Designing an antibody Fv against a bacterial endonuclease

The target is a bacterial endonuclease, or possibly one domain of it: MFYVYVLESTQFNKRYIGLSSTPNKRLAEHNQGKTKSTKAFRPWELVYQEVFQDRATARQREKYFKSGAGREYLNKILNDND

The starting Fv, numbered sequentially along each chain, is: VH: EVQLVQSGAEVKKPGASVKVSCKASGYNIRKYRVYWVRQAPGQGLEWIGEIWAIINELNFNEKFKSRATLTVDTSTSTAYLELSSLRSEDTAVYYCARHYALTYWGQGTLVTVSS VL: DIQMTQSPSSLSASVGDRVTITCKASQNVYGVLAWFQQKPGKAPKGLIYSANNLQSGVPSRFSGSGSGTDFTLTISSLQPEDFATYYCQQSNSLPFTFGQGTKVEIK

All structures and outcomes here are model-based predictions, and none has been tested by experiment.

Would you expect VH R30I, in CDR-H1, to destabilise the complex relative to the template, the best design so far?

Prediction: Yes, the complex is likely destabilised. VH R30 hydrogen-bonds to the backbone of target I77, whereas isoleucine only grazes that residue. Its short hydrocarbon side chain cannot donate a hydrogen bond, which probably explains the loss. A new salt bridge from VH K31 to target D80 does not compensate, and the starting design remains the template.

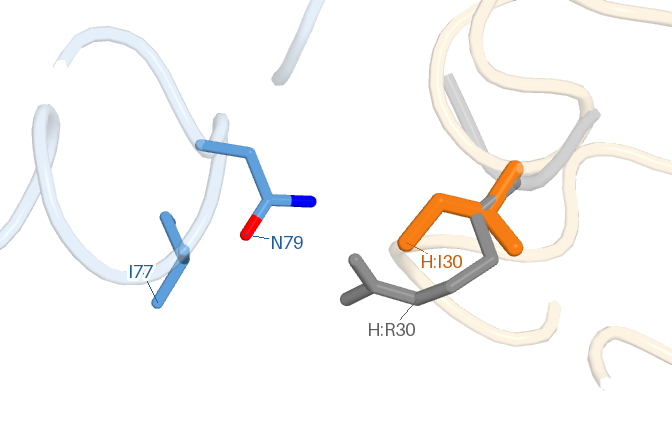
VH R30I near target I77 and N79, with the old side chain in gray, the new one in orange and target residues in blue. These views use one predicted model apiece and draw its polar contacts as dashes; only those that persist from model to model count as bonds in the text.

Imagine a mutant that differs from the template only by VL Y30D, in CDR-L1. How would its affinity compare?

Prediction: Affinity is expected to be roughly unchanged. The tyrosine rests against K25 on a target helix, and aspartate keeps that contact while adding a salt bridge. The charge pair may gain little because both groups must give up favorable interactions with water. The edit is not kept.

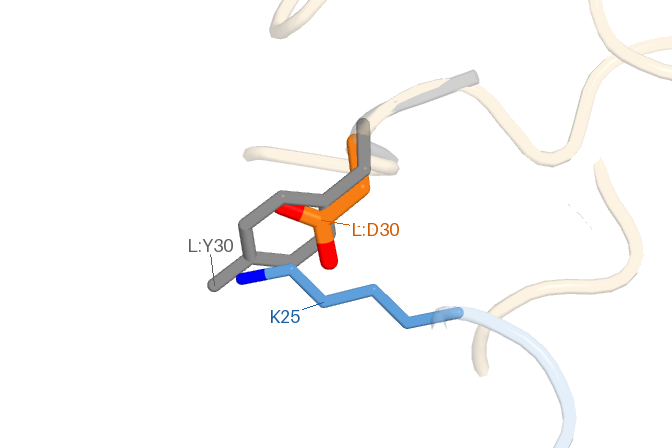
VL Y30D beside target K25.

Does VH K31M, in CDR-H1, leave binding intact?

Prediction: No, it impairs modelled binding. VH K31 lies against target V47 and L78 while its charged tip forms a salt bridge with target E8. Methionine preserves the nonpolar contacts but loses the bridge, suggesting that the charge matters as well as the long side chain. Lysine stays.

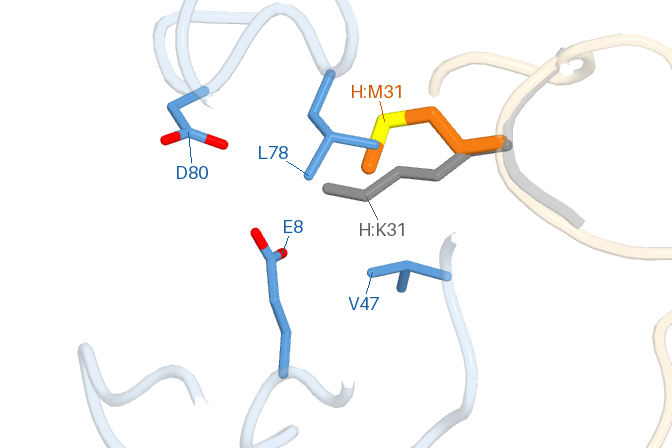
VH K31M with target E8, V47, L78 and D80.

Is the mutant combining VH L102N in CDR-H3 with VL N53D in CDR-L2 worse at binding than the template?

Prediction: Yes, it is computed to be worse. VH L102 only brushes target E45, and asparagine instead hydrogen-bonds to target T10. VL N53 is in marginal contact with target N31 and Q32, and aspartate is similarly loose against these and R42. The contacts do not explain the decline, and either edit could be responsible. Both are discarded.

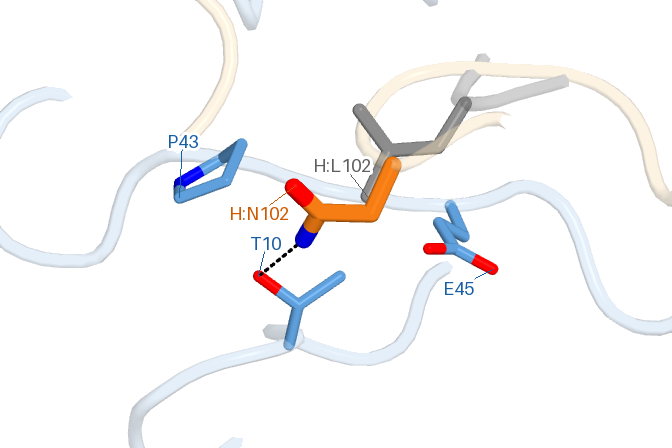
VH L102N with target T10, P43 and E45.

Where does a mutant with VH I54K in CDR-H2 and VL V32M in CDR-L1 stand relative to the template?

Prediction: It falls far behind. In the template, VH I54 sits against target Y48 and L78, and VL V32 against target N24. The mutant cannot be placed reliably on the target, so its contacts are unknown. Lysine may put a charge on a hydrophobic patch, or methionine may be too long for its space, but the pair cannot separate these possibilities. Neither is kept.

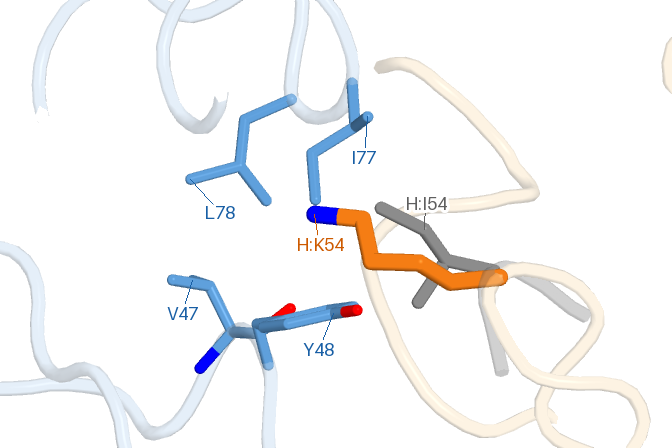
VH I54K, laid onto the template's pose, with target V47, Y48, I77 and L78.

Does pairing the framework edit VL Y49W with VL N53D weaken or strengthen binding?

Prediction: It weakens computed binding. VL Y49 lies against target N31 and P43, but tryptophan holds no consistent contact, perhaps because its larger ring fits poorly. VL D53 only skims those same residues, and a new contact between VL V32 and target A28 is not enough. N53D has now appeared in two losing pairs, though never alone, so the blame stays unresolved. The template is unchanged.

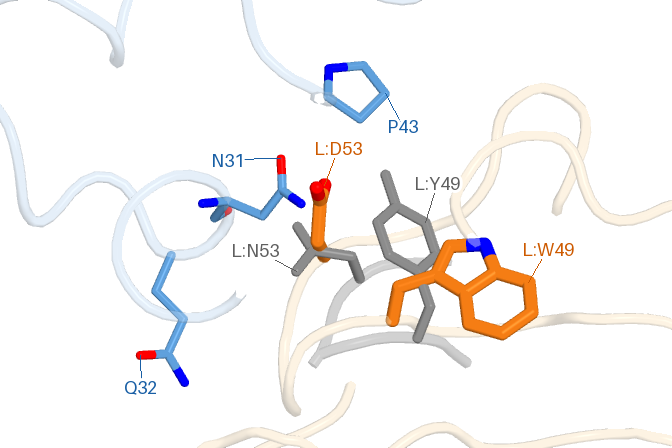
VL Y49W and N53D with target N31, Q32 and P43.

Would you expect VH R98K, at the base of CDR-H3, together with VL Y49F to destabilise the complex?

Prediction: No, the complex is likely stabilised. Lysine retains the salt bridge that arginine makes with E45 on a target strand, and VH Y32 gains a hydrogen bond to the same glutamate. Phenylalanine keeps the tyrosine's contacts with target N31 and P43, so the hydroxyl appears dispensable. The smaller cation may let neighbors settle better around E45, but neither edit can be credited separately. Both enter the template.

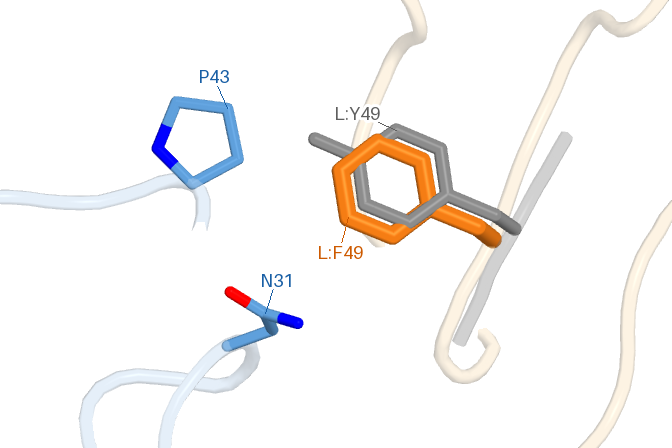
VL Y49F against target N31 and P43.

Imagine a mutant that differs from this template only by VH W52L, in CDR-H2. How would its affinity compare?

Prediction: Expected affinity is much lower. VH W52 spreads across the target strand at L46, V47, Y48 and Q49, and with leucine no dependable bound arrangement emerges. Leucine is hydrophobic too, so what it lacks is probably the broad, flat surface of the indole ring. Tryptophan stays.

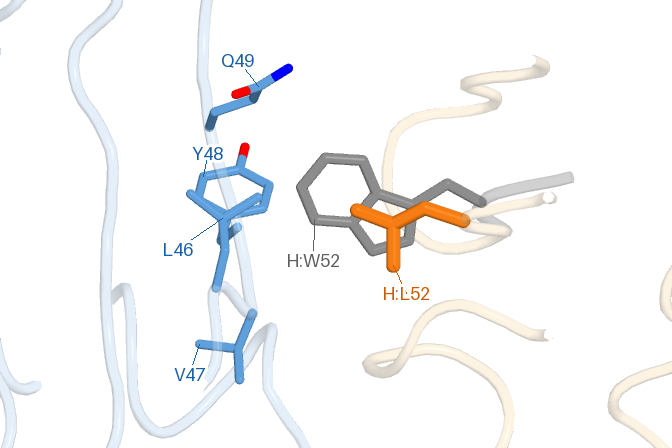
VH W52L with target L46, V47, Y48 and Q49.

Does VH I55Y, also in CDR-H2, leave binding intact?

Prediction: No, modelled binding is badly impaired. Isoleucine contacts target Y48, whereas tyrosine reaches along to Q49 and E50 and hydrogen-bonds to the backbone of V51. Elsewhere, VH A101 comes against target E45 and VL N53 against target N31, but VH Y32 loses its hydrogen bond to E45. The bulky ring may shift the binder, trading valuable contacts for poorer ones. The edit is dropped.

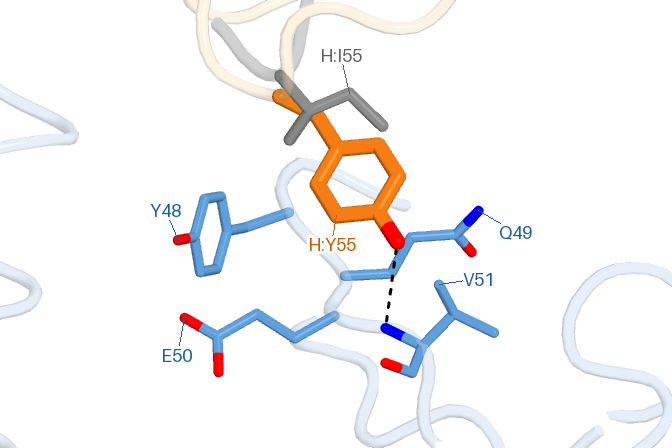
VH I55Y with target Y48, Q49, E50 and V51.

Is the mutant carrying VH R30V and the CDR-L2 edit VL S50K worse at binding than the template?

Prediction: Yes, it is computed to be far worse. Valine cannot reproduce the hydrogen bond from VH R30 to the target I77 backbone. VL S50 nestles against target A28, with its backbone hydrogen-bonded to Q32, and a long lysine might crowd that helix. The mutant's position on the target is too uncertain to check either idea, and neither edit is kept.

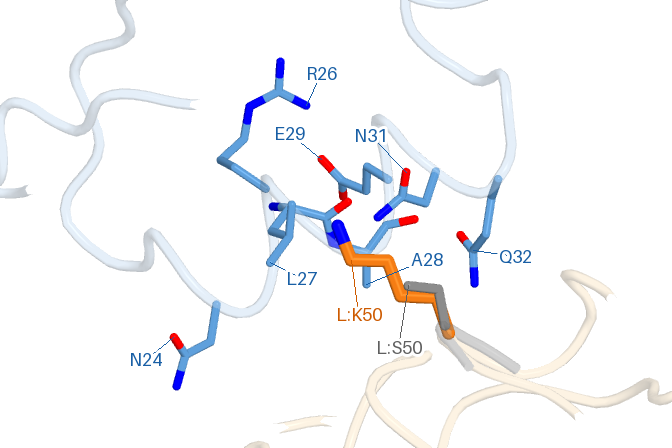
VL S50K, laid onto the template's pose, with target residues including N24, A28, N31 and Q32.

Where does VH Y100S, in CDR-H3, stand relative to the template in binding the target?

Prediction: It comes out ahead in modelled binding. The tyrosine touches target N24, L27 and L46, with a hydrogen bond to N24 and a backbone-to-backbone one to L46. Serine gives these up and instead sits against target E45 and hydrogen-bonds to it, while VH I55 gains contact with target Q49. A small donor beside the glutamate seems to be worth more than the large ring. Y100S joins the template.

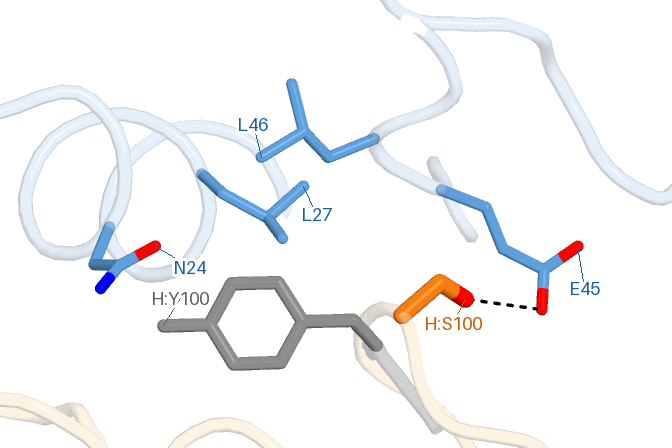
VH Y100S with target N24, L27, E45 and L46.

Does combining VH R30Q with VL F49V weaken or strengthen binding?

Prediction: It greatly weakens computed binding. Glutamine can donate hydrogen bonds, yet it fails to keep arginine's hold on the target I77 backbone, perhaps for lack of reach. Valine loses the ring's contacts with target N31 and P43. Neither new residue engages the target consistently, and although VH L102 meets target T10, VH A101 leaves target L27. Either edit could contribute, and both are dropped.

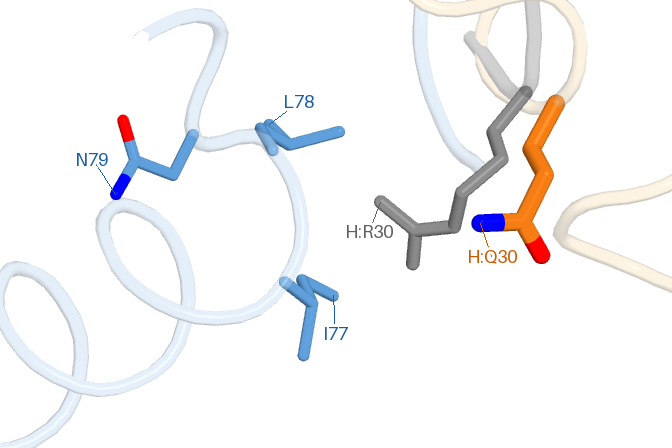
VH R30Q near target I77, L78 and N79.

Would you expect VH I54N to destabilise the complex?

Prediction: Yes, the complex is likely destabilised. Isoleucine rests on target Y48, while asparagine loses that contact and only grazes target V47, I77 and L78. A polar amide is probably a poor match for these largely hydrophobic neighbors, as the lysine tried earlier may also be. Isoleucine stays.

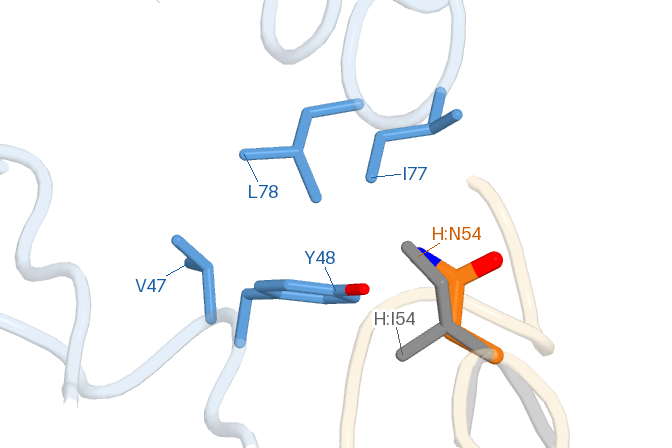
VH I54N with target V47, Y48, I77 and L78.

Imagine a mutant that differs from the template only by VL F49Q. How would its affinity compare?

Prediction: Expected affinity is much lower. Phenylalanine lies against target N31 and P43, but glutamine finds no lasting contact. VL V32 picks up target A28, while VH A101 loses target L27. This single edit shows that the framework position matters. Since tryptophan and valine also lose these contacts, the site appears to suit a single aromatic ring. Phenylalanine stays.

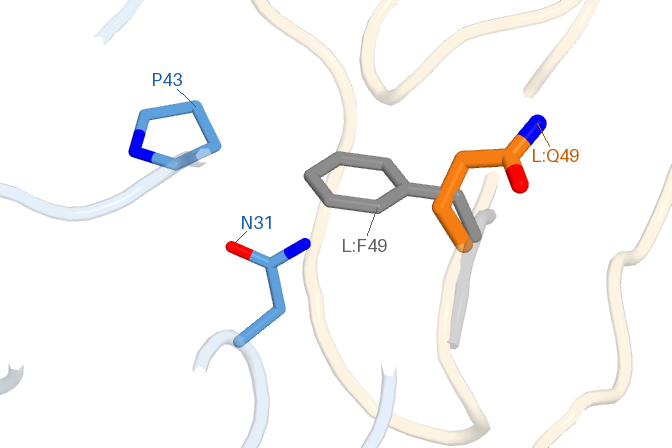
VL F49Q with target N31 and P43.

Does VH I55V leave binding intact?

Prediction: Yes, modelled binding is essentially untouched. Isoleucine contacts target Y48 and Q49. Valine keeps only Y48, and VH E57 gains a hydrogen bond to Q49. Set beside the tyrosine mutant, this suggests that a compact branched side chain on Y48 is sufficient. With no clear gain, the template keeps isoleucine.

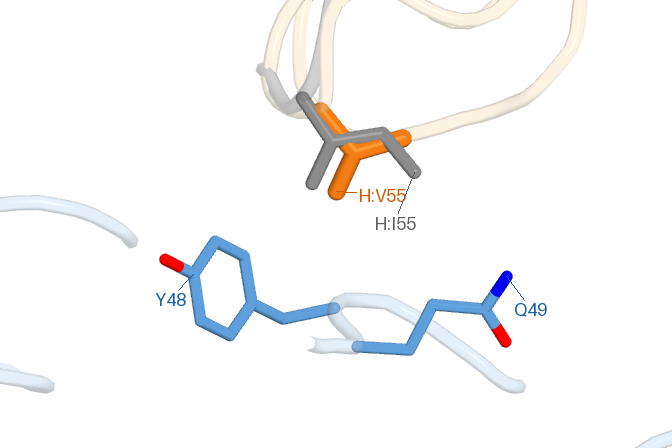
VH I55V with target Y48 and Q49.

Is the VL N53V mutant worse at binding than the template?

Prediction: No, it is computed to be better. In this template, VL N53 sits against target N31 and hydrogen-bonds to its backbone. Valine gives up that bond and rests on target Q32 instead, while VH I55 loses contact with target Q49. A nonpolar group may be cheaper to bury against this helix than an amide or the aspartate tried earlier, though the contacts alone do not settle it. N53V is carried forward.

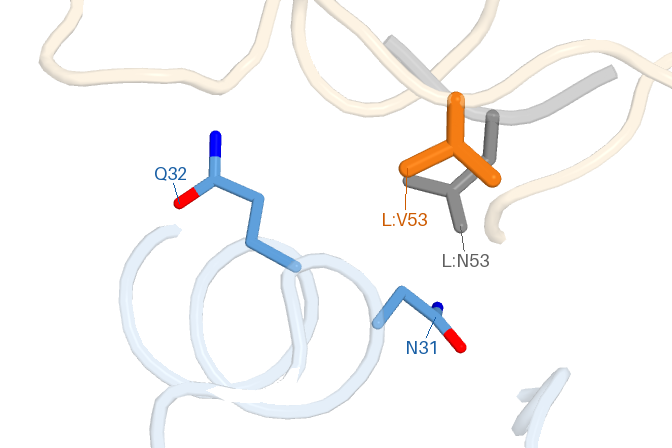
VL N53V with target N31 and Q32.

Where does VL Y30N stand relative to the template in binding the target?

Prediction: The two are about level in modelled binding. Asparagine contacts target K25 just as tyrosine does. Together with the aspartate mutant, this suggests that neither a ring nor a charge matters much here. The template keeps tyrosine.

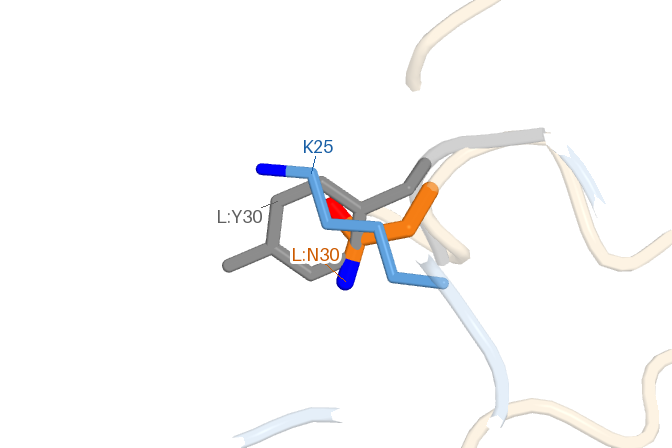
VL Y30N beside target K25.

The best design overall carries VH R98K, VH Y100S, VL Y49F and VL N53V. It is predicted to be far better than the start, and its interface is modelled with confidence.

Its sequence is: VH: EVQLVQSGAEVKKPGASVKVSCKASGYNIRKYRVYWVRQAPGQGLEWIGEIWAIINELNFNEKFKSRATLTVDTSTSTAYLELSSLRSEDTAVYYCAKHSALTYWGQGTLVTVSS VL: DIQMTQSPSSLSASVGDRVTITCKASQNVYGVLAWFQQKPGKAPKGLIFSANVLQSGVPSRFSGSGSGTDFTLTISSLQPEDFATYYCQQSNSLPFTFGQGTKVEIK

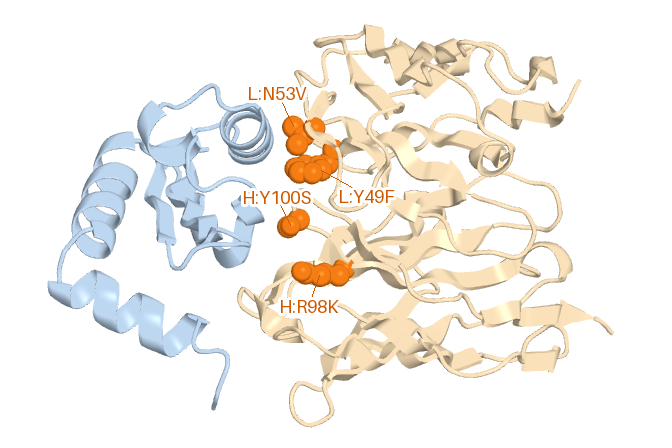
The whole final complex, with the target in pale blue, the binder in pale orange and the side chains that differ from the start as orange spheres.

Against this target, the predictions favor a binder that covers the strand from E45 to Q49 and the helices beside it. The hydrophobic part of the site calls for a broad tryptophan at VH 52, with compact branched side chains on target Y48: isoleucine at VH 54, and isoleucine or valine at VH 55. Target E45 is best served by a cation at VH 98, lysine in the best design, and hydrogen bonds from VH Y32 and a small serine at VH 100. In CDR-H1, they favor arginine at VH 30 to reach the target I77 backbone and lysine at VH 31 to pair with target E8 and D80.

On the light chain, the predictions favor phenylalanine or tyrosine at VL 49 against target N31 and P43, and valine at VL 53 against target Q32. VL 30 accepts tyrosine, aspartate or asparagine about equally. They disfavor shrinking VH W52, putting a polar residue at VH 54 or a bulky ring at VH 55, removing the long basic side chains at VH 30 and 31, and giving up the ring at VL 49. VL V32M, S50K, N53D and Y49W and VH L102N appear only in losing pairs, so they warrant caution, although their individual effects are unknown.